# Side-chain recognition between a minibinder and a bacterial FCP1 homology domain

The target was a bacterial FCP1 homology domain-containing protein, possibly represented here by a single domain.

Target sequence: MPVNNKILFILDLDHTLIYGSYAQKEPAEFLFQHNKYLKVYKRNLAEDLVRLCRNKGDIIVYTTALRGYAKTICKRLEINPTELLSRKHCKVKNGSHKKQMKQEWLEQYEKIIVIDDSPNVWLLENEKVDFLVPIEFRGEKEDMGLVKIIEQIEIL

Starting minibinder, 90 residues: MEKIIREEDLTEDEKKILEYAEDYLGDPSRVDPNAFLEAVKKVLGGPEKAKALKKIFKLVDDDEEDYKAVDELFEEIAENIKRIAEARKQ

Folding the sequences together gives this model.
């Protein structure tokens, strides 16, 4: 049984690190084209955030996105998470996809940091989890929503 | 090479459809399936409407592994919206 004083970072994708849009969002930073019309744009500092998290601990991606889409995003952002949880791993409650903390994460890590623009999708129990909640990203070129998140992680 | 949809060319209903398509793929907590269905009914007509409605109904029943069908549906809807918007500029 691994016993580490590691930090676990649980990263959201959509509206946190990327934004997919059928309408052209140039000059936002293009990441890849998903289909004939859908382009995916990278949030400023998204790759820097990923590298910082990887240097400080383990990364899990937990997203409500469909699996294939989430896999491509992770590849293009070079996230390489230890687990990728997608839509099928979410609990459907009252018609909404909800995220749940796994008991093994709470046992394995001393500190868990969730980075998610929509913290209300999480079903939490009485366990300590820190939420870093950036403002929703919608493809703006001058977005600065990750700056404070990165600053908070740097001091850990 | 370039399949470009410009936001300024779209009606509010058309924007809503494309936003719902974006959110269905990535963040379904933002999707209201009934609102999406109603917007499609208002914007698309004839065979295109019938085809889209049939596929939308299947999405409710399908598991995650059928995301190619999701992509095909939303790509077709986007193509139709682009065509409709271009026709208004004529």
């Amino acid at each position: 049984m691994p016993v580490n004083n590691k930090i676990l970072f649980i990263l959201d994708l959509d509206h946190t690190l990327i934004y997919g849009s059928y309408a052209q969002k140039e000059p936002a930073e293009f990441l890849f084209q998903h289909n004939k019309y859908l382009k995916v744009y990278k949030r400023n500092l998204a790759e820097d955030l990923v590298r910082l998290c990887r240097n400080k601990g383990d990364i899990i991606v937990y997203t409500t996105a469909l699996r294939g889409y989430a896999k491509t995003i992770c590849k293009r952002l070079e996230i390489n998470p230890t687990e990728l949880l997608s839509r099928k791993h979410c609990k459907v409650k009252n018609g909404s996809h909800k995220k749940q903390m796994k008991q093994e994460w709470l046992e394995q890590y001393e500190k868990i940091i969730v980075i998610d623009d929509s913290p209300n999708v999480w079903l939490l129990e009485n366990e300590k989890v820190d939420f870093l909640v950036p403002i929703e990203f919608r493809g703006e070129k001058e977005d600065m929503g990750l700056v404070k998140i990165i600053e908070q992680i740097e001091i850990l | 090479m370039e399949k470009i949809i410009r936001e300024e060319d779209l009606t509010e209903d058309e924007k809503k459809i494309l936003e719902y398509a974006e959110d269905y793929l990535g963040d379904p907590s933002r999707v209201d399936p009934n609102a999406f269905l109603e917007a499609v009914k208002k914007v698309l007509g004839g065979p295109e409407k019938a085809k889209a409605l049939k596929k939308i109904f299947k999405l409710v029943d399908d598991d995650e592994e059928d995301y190619k069908a999701v992509d095909e549906l939303f790509e077709e809807i986007a193509e139709n919206i682009k065509r409709i918007a271009e026709a208004r500029k004529q």

The site spanned loops, strands and short stretches of helix. Here the target presented aromatic and aliphatic side chains (Y22, Y37, L66, Y69), acidic groups (D14, D117, E136) and basic ones (K36, R87). The binder met them with its N-terminal loop, helix 1, the following loop and helix 4.

All structures and effects on binding were computed rather than measured. Each mutant was made from, and compared with, the best design so far, called the incumbent.

## 1. E to K at position 22, R to E at position 30

The first mutant combined E to K at position 22 with R to E at position 30. The verdict was a large predicted loss. In helix 1, binder E22 had hydrogen-bonded to target Y19, S21 and the Y22 backbone, while R30, in the following loop, had formed salt bridges with target D117 and E136. The mutant could not be placed reliably on the target. Repulsion between E30 and those carboxylates was a plausible cause, although the two charge reversals were not separated. The starting design remained the incumbent.

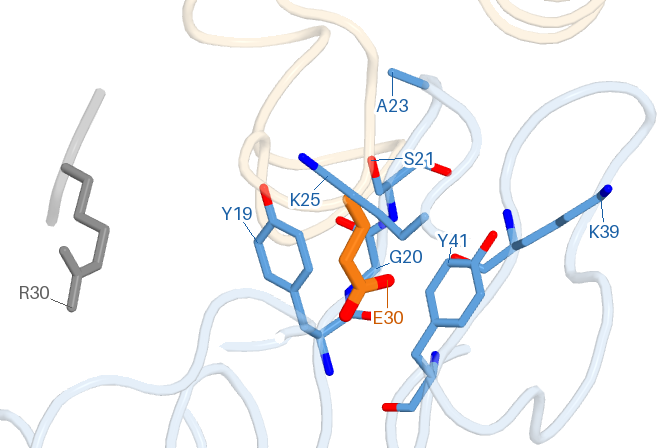
R to E at position 30, with the mutant laid onto the earlier pose: old side chain gray, new one orange, and target residues, including Y19, G20 and S21, blue. Only one of the repeated predictions is pictured each time, with dashes for its possible hydrogen bonds; the text follows the consensus of the predictions, so the two can differ.

## 2. A to M at position 78

Incorporating A to M at position 78 was predicted to leave affinity about the same. The alanine, in helix 4, rested against target Y22 and Y37, and methionine met the same rings. Binder L18 also reached target A23, but the extra bulk brought no evident benefit and was not kept.

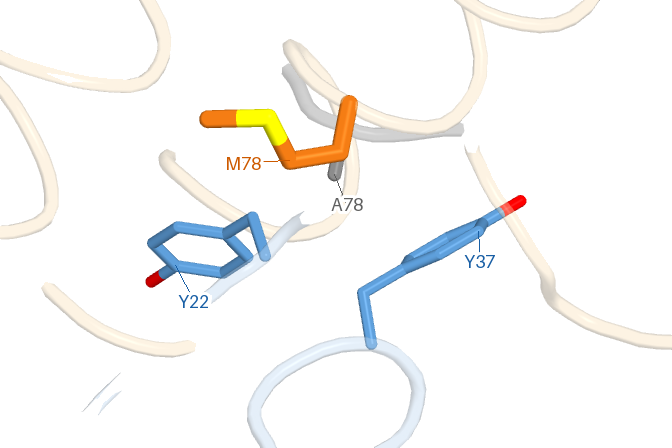
A to M at position 78, beside target Y22 and Y37.

## 3. Y to F at position 24, P to I at position 28

Together, Y to F at position 24 and P to I at position 28 were expected to strengthen the complex. Binder residue 24, in helix 1, lost its hydroxyl but kept its backbone hydrogen bond to target R87. In the loop, isoleucine preserved proline's contacts with target T64, R87 and H97 and added a backbone hydrogen bond to T64. Nearby, binder L25 and D27 gained packing, while E22 and G26 lost hydrogen bonds.

Replacing proline frees a backbone amide and may have let the loop settle more favorably, but neither substitution was tested alone. Both entered the incumbent.

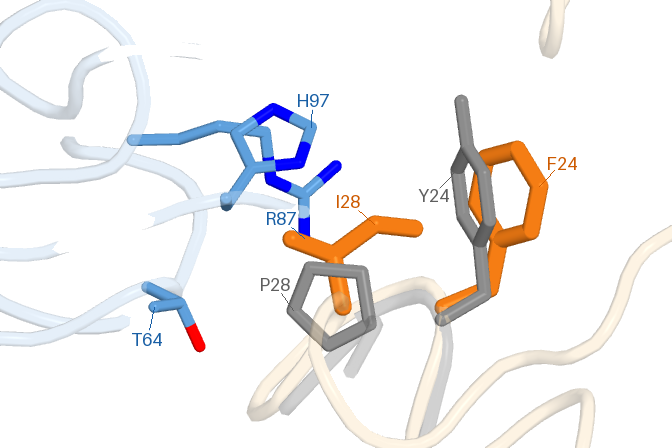
P to I at position 28 and Y to F at position 24, with target T64, R87 and H97.

## 4. A to G at position 78

For A to G at position 78, the computed verdict was neutral. Without the methyl group, this residue only grazed target Y22 and Y37. Among several shifts elsewhere, the backbone of binder F74 gained a hydrogen bond to target Y22, perhaps compensating. The incumbent kept alanine.

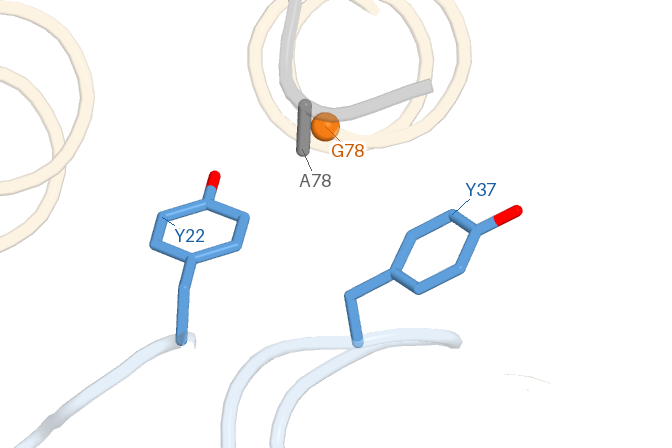
A to G at position 78, beside target Y22 and Y37.

## 5. E to F at position 7, L to M at position 18

Introducing E to F at position 7 and L to M at position 18 had little effect on predicted affinity. Binder loop residue 7 exchanged a salt bridge with target K25 for packing along target A23, Q24 and K25, apparently an even trade. In helix 1, methionine lay against target Y22 as leucine had. Neither substitution was retained.

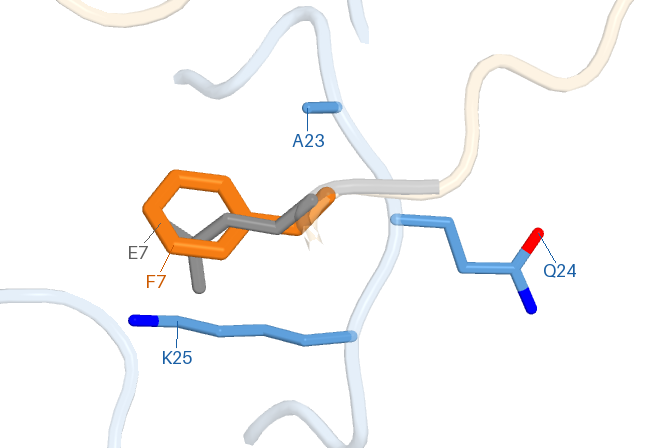
E to F at position 7, with target A23, Q24 and K25.

## 6. K to E at position 3, F to Y at position 24

K to E at position 3, paired with F to Y at position 24, was expected to weaken the complex greatly. The binder adopted a different pose. Its K3 had lain against target K36 and Y37, whereas E3 found no lasting partner. Binder residue 24 traded its backbone hydrogen bond with target R87 for one with N35, and touched target L66.

Tyrosine at 24 had been compatible with the starting pose, which cast suspicion on the charge reversal without proving it responsible. The incumbent stood.

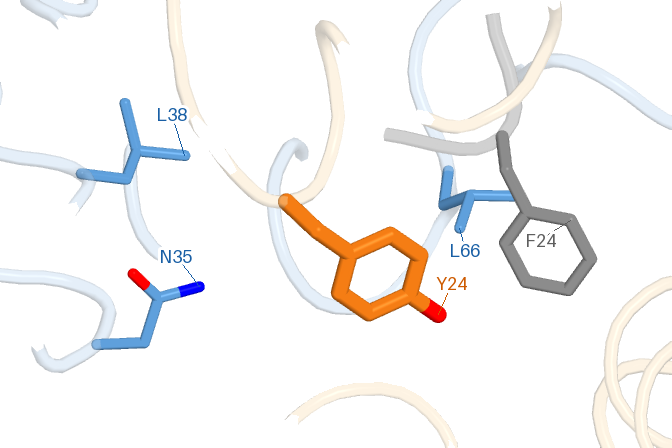
F to Y at position 24, with the old binder laid onto the new pose near target N35, L38 and L66.

## 7. E to R at position 19, L to I at position 25

This mutant carried E to R at position 19 and L to I at position 25, both in helix 1. The verdict was a predicted gain. Binder E19 had formed a salt bridge with target R138, while arginine made no persistent contact in this model. Isoleucine retained leucine's backbone hydrogen bonds to target L66 and R87 and its packing against Y69, but not against H34 or L66. Elsewhere, binder D27 reached target D14, and binder E7 lost its salt bridge.

These contacts did not explain the improvement. Both substitutions were carried forward.

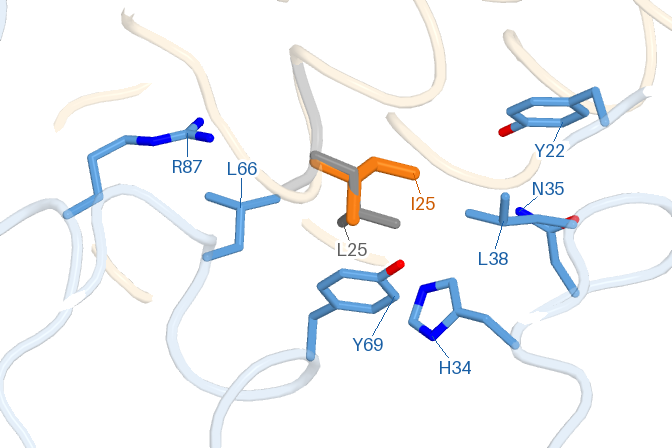
L to I at position 25, among target residues including H34, L66, Y69 and R87.

## 8. R to L at position 6, I to V at position 25

Incorporating R to L at position 6 and I to V at position 25 left modelled affinity essentially unaltered. Either side chain at loop position 6 merely brushed target Q24. Valine, β-branched like isoleucine but one carbon smaller, maintained the contacts with target L66, Y69 and R87, which probably explained the tolerance. The incumbent was retained.

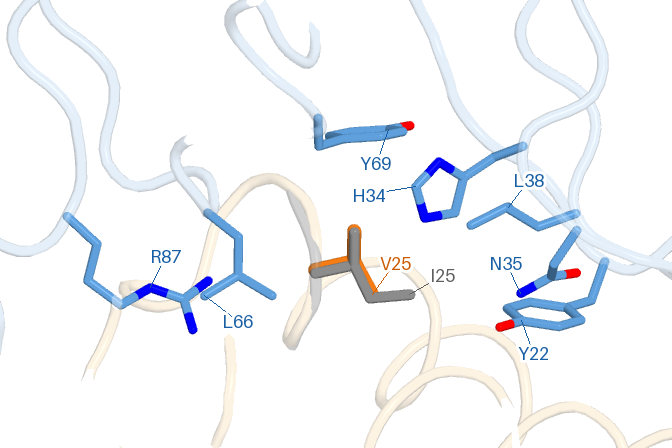
I to V at position 25, with target L66, Y69, R87 and their neighbors.

## 9. I to V at position 28, D to N at position 71

I to V at position 28 with D to N at position 71 was expected to leave the complex about as stable. Valine reproduced isoleucine's contacts with target T64, R87 and H97. In helix 4, asparagine kept the hydrogen bond to target H34 but lost that to N35. Binder D61 gained hydrogen bonds to target S86 and R87, while binder I5 and E7 lost backbone bonds to target Q24. The changes may have balanced, and neither substitution was adopted.

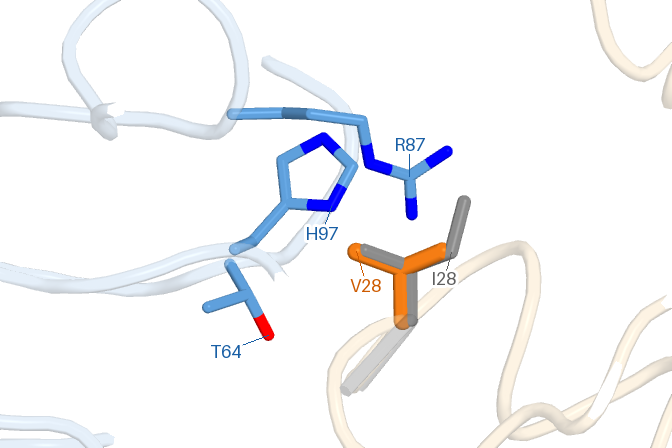
I to V at position 28, with target T64, R87 and H97.

## 10. D to I at position 27, E to Q at position 79

For D to I at position 27 with E to Q at position 79, the verdict was a predicted loss. Binder D27, in the loop, had hydrogen-bonded to target H15 and T64. Isoleucine still touched target D14 and H15, but its side chain could form no such bonds. In helix 4, glutamine stayed against target Y37 without glutamate's hydrogen bond. The loop's backbone bonding also shifted, and binder R30 lost some packing.

Lost polar pairing at either position could have been responsible. The mutant was set aside.

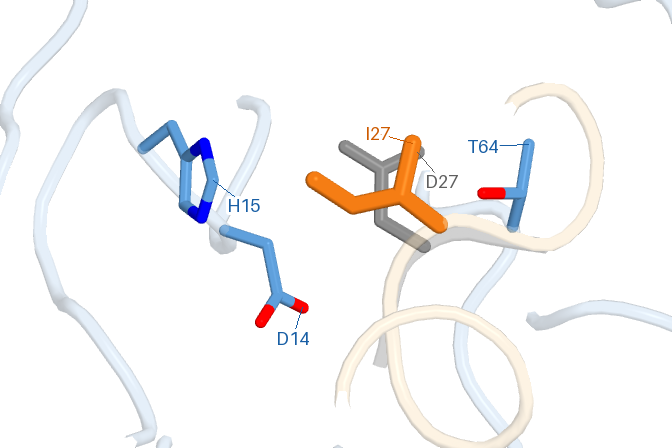
D to I at position 27, with target D14, H15 and T64.

## 11. A to M at position 21

Introducing A to M at position 21 made no clear difference to predicted affinity. Both side chains contacted target Y22 from helix 1, and the longer one found no additional partner. Alanine stayed.

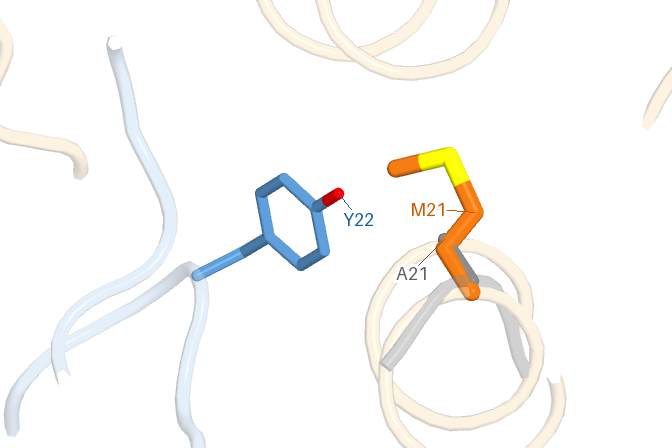
A to M at position 21, beside target Y22.

## 12. I to A at position 28, A to S at position 78

I to A at position 28 and A to S at position 78 were together expected to weaken the complex. Binder A28 kept the backbone hydrogen bond to target T64 and still touched R87 and H97. Binder S78 retained contact with target Y37 but not Y22.

Since position 78 had tolerated glycine and methionine, the reduced nonpolar surface at 28 seemed the likelier cause, although a penalty for serine's hydroxyl could not be excluded. Neither substitution was kept.

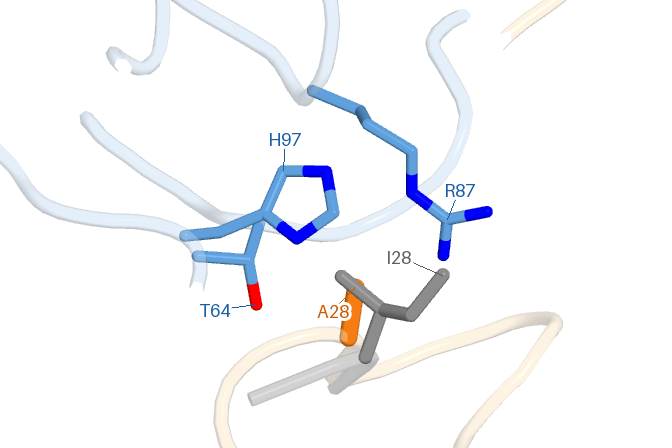
I to A at position 28, with target T64, R87 and H97.

## 13. E to A at position 22

E to A at position 22 was assessed alone, and the verdict was a predicted gain. In the incumbent, this glutamate lay against target G20, Y22 and L38, with its charge close to that of target D14. Alanine kept only the Y22 contact, while binder I25 gained packing against target H34.

Relief of charge repulsion probably outweighed the lost contacts, which included backbone bonds from binder I5 and E7 to target Q24. The mutant became the incumbent.

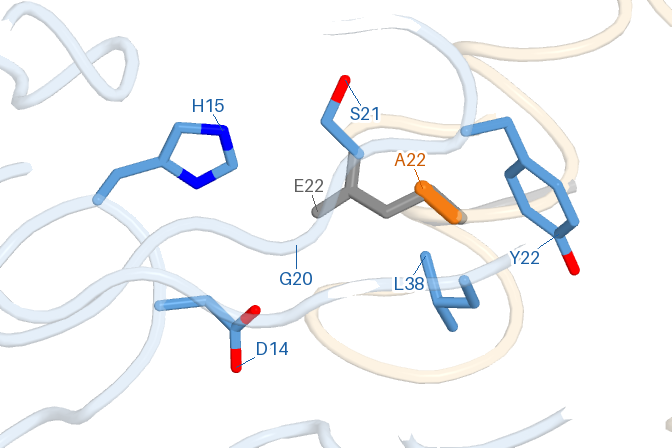
E to A at position 22, with target residues including D14, G20, Y22 and L38.

## 14. A to E at position 22, I to L at position 25

Incorporating two reversions, A to E at position 22 and I to L at position 25, reduced predicted affinity. Glutamate hydrogen-bonded to target Y69 but again sat near target D14. Leucine lost isoleucine's packing against target H34 and L38 and its backbone bond to R87. Renewed repulsion agreed with the preceding result, and a poorer fit at 25 may have contributed. The incumbent was unchanged.

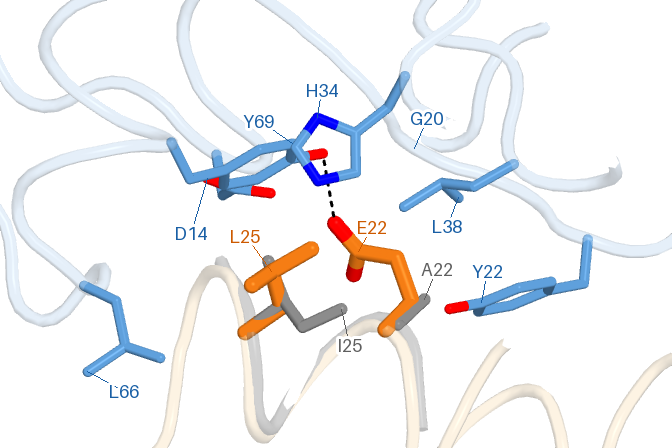
I to L at position 25 and A to E at position 22, with target residues including D14, H34, L38 and Y69.

## 15. S to N at position 29

S to N at position 29 was expected to leave binding much as it was. The loop serine had only skimmed target T64, H97 and V121. Asparagine lay against target H97 and hydrogen-bonded to its backbone and to S96, while binder I25 lost contact with target H34. The new bonds may only have repaid the cost of shedding water. Serine was retained.

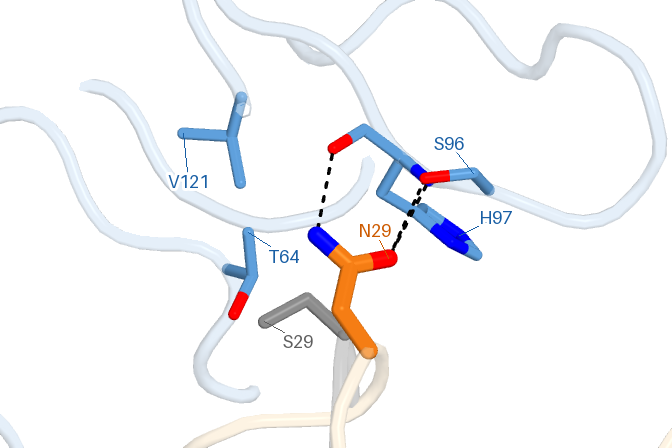
S to N at position 29, with target T64, S96, H97 and V121.

## The resulting design and the target's preferences

The best design was mutant 13, predicted to bind far better than the start. It carried E to R at position 19, E to A at 22, Y to F at 24, L to I at 25 and P to I at 28. In its modelled complex, binder R19 now hydrogen-bonded to target Y19 and the G20 backbone.

Final sequence: MEKIIREEDLTEDEKKILRYAADFIGDISRVDPNAFLEAVKKVLGGPEKAKALKKIFKLVDDDEEDYKAVDELFEEIAENIKRIAEARKQ

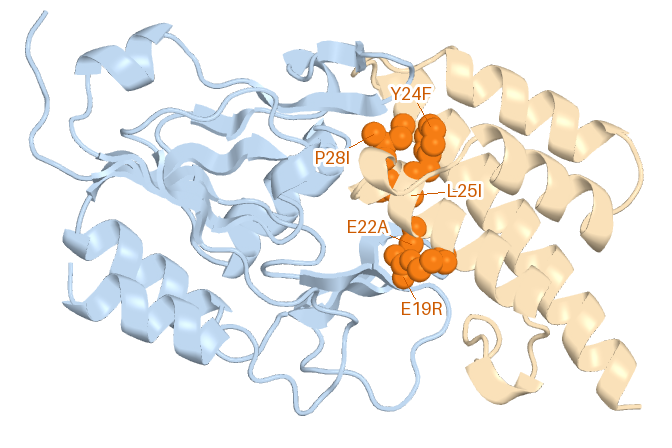
The whole final complex, with the target pale blue, the binder pale orange and side chains that differ from the start as orange spheres.

The predictions favored an interface centered on helix 1 and the following loop. Binder position 22 was best small and uncharged near target D14. β-Branched nonpolar residues suited position 25, against target Y69, and position 28, against target R87 and H97, with backbone hydrogen bonds anchoring both. Binder R19 and F24 accompanied gains, though their separate contributions were unresolved.

The favored designs also preserved binder R30 against target D117 and E136, binder D27 beside target H15 and T64, and binder K3 and E79 at target Y37. Paired substitutions argued against reversing the charge at 3 or 30, losing the hydrogen bonds at 27 or 79, or shrinking 28 to alanine. Added bulk at 21 or 78 offered no predicted advantage, and the most direct evidence was for avoiding glutamate at position 22.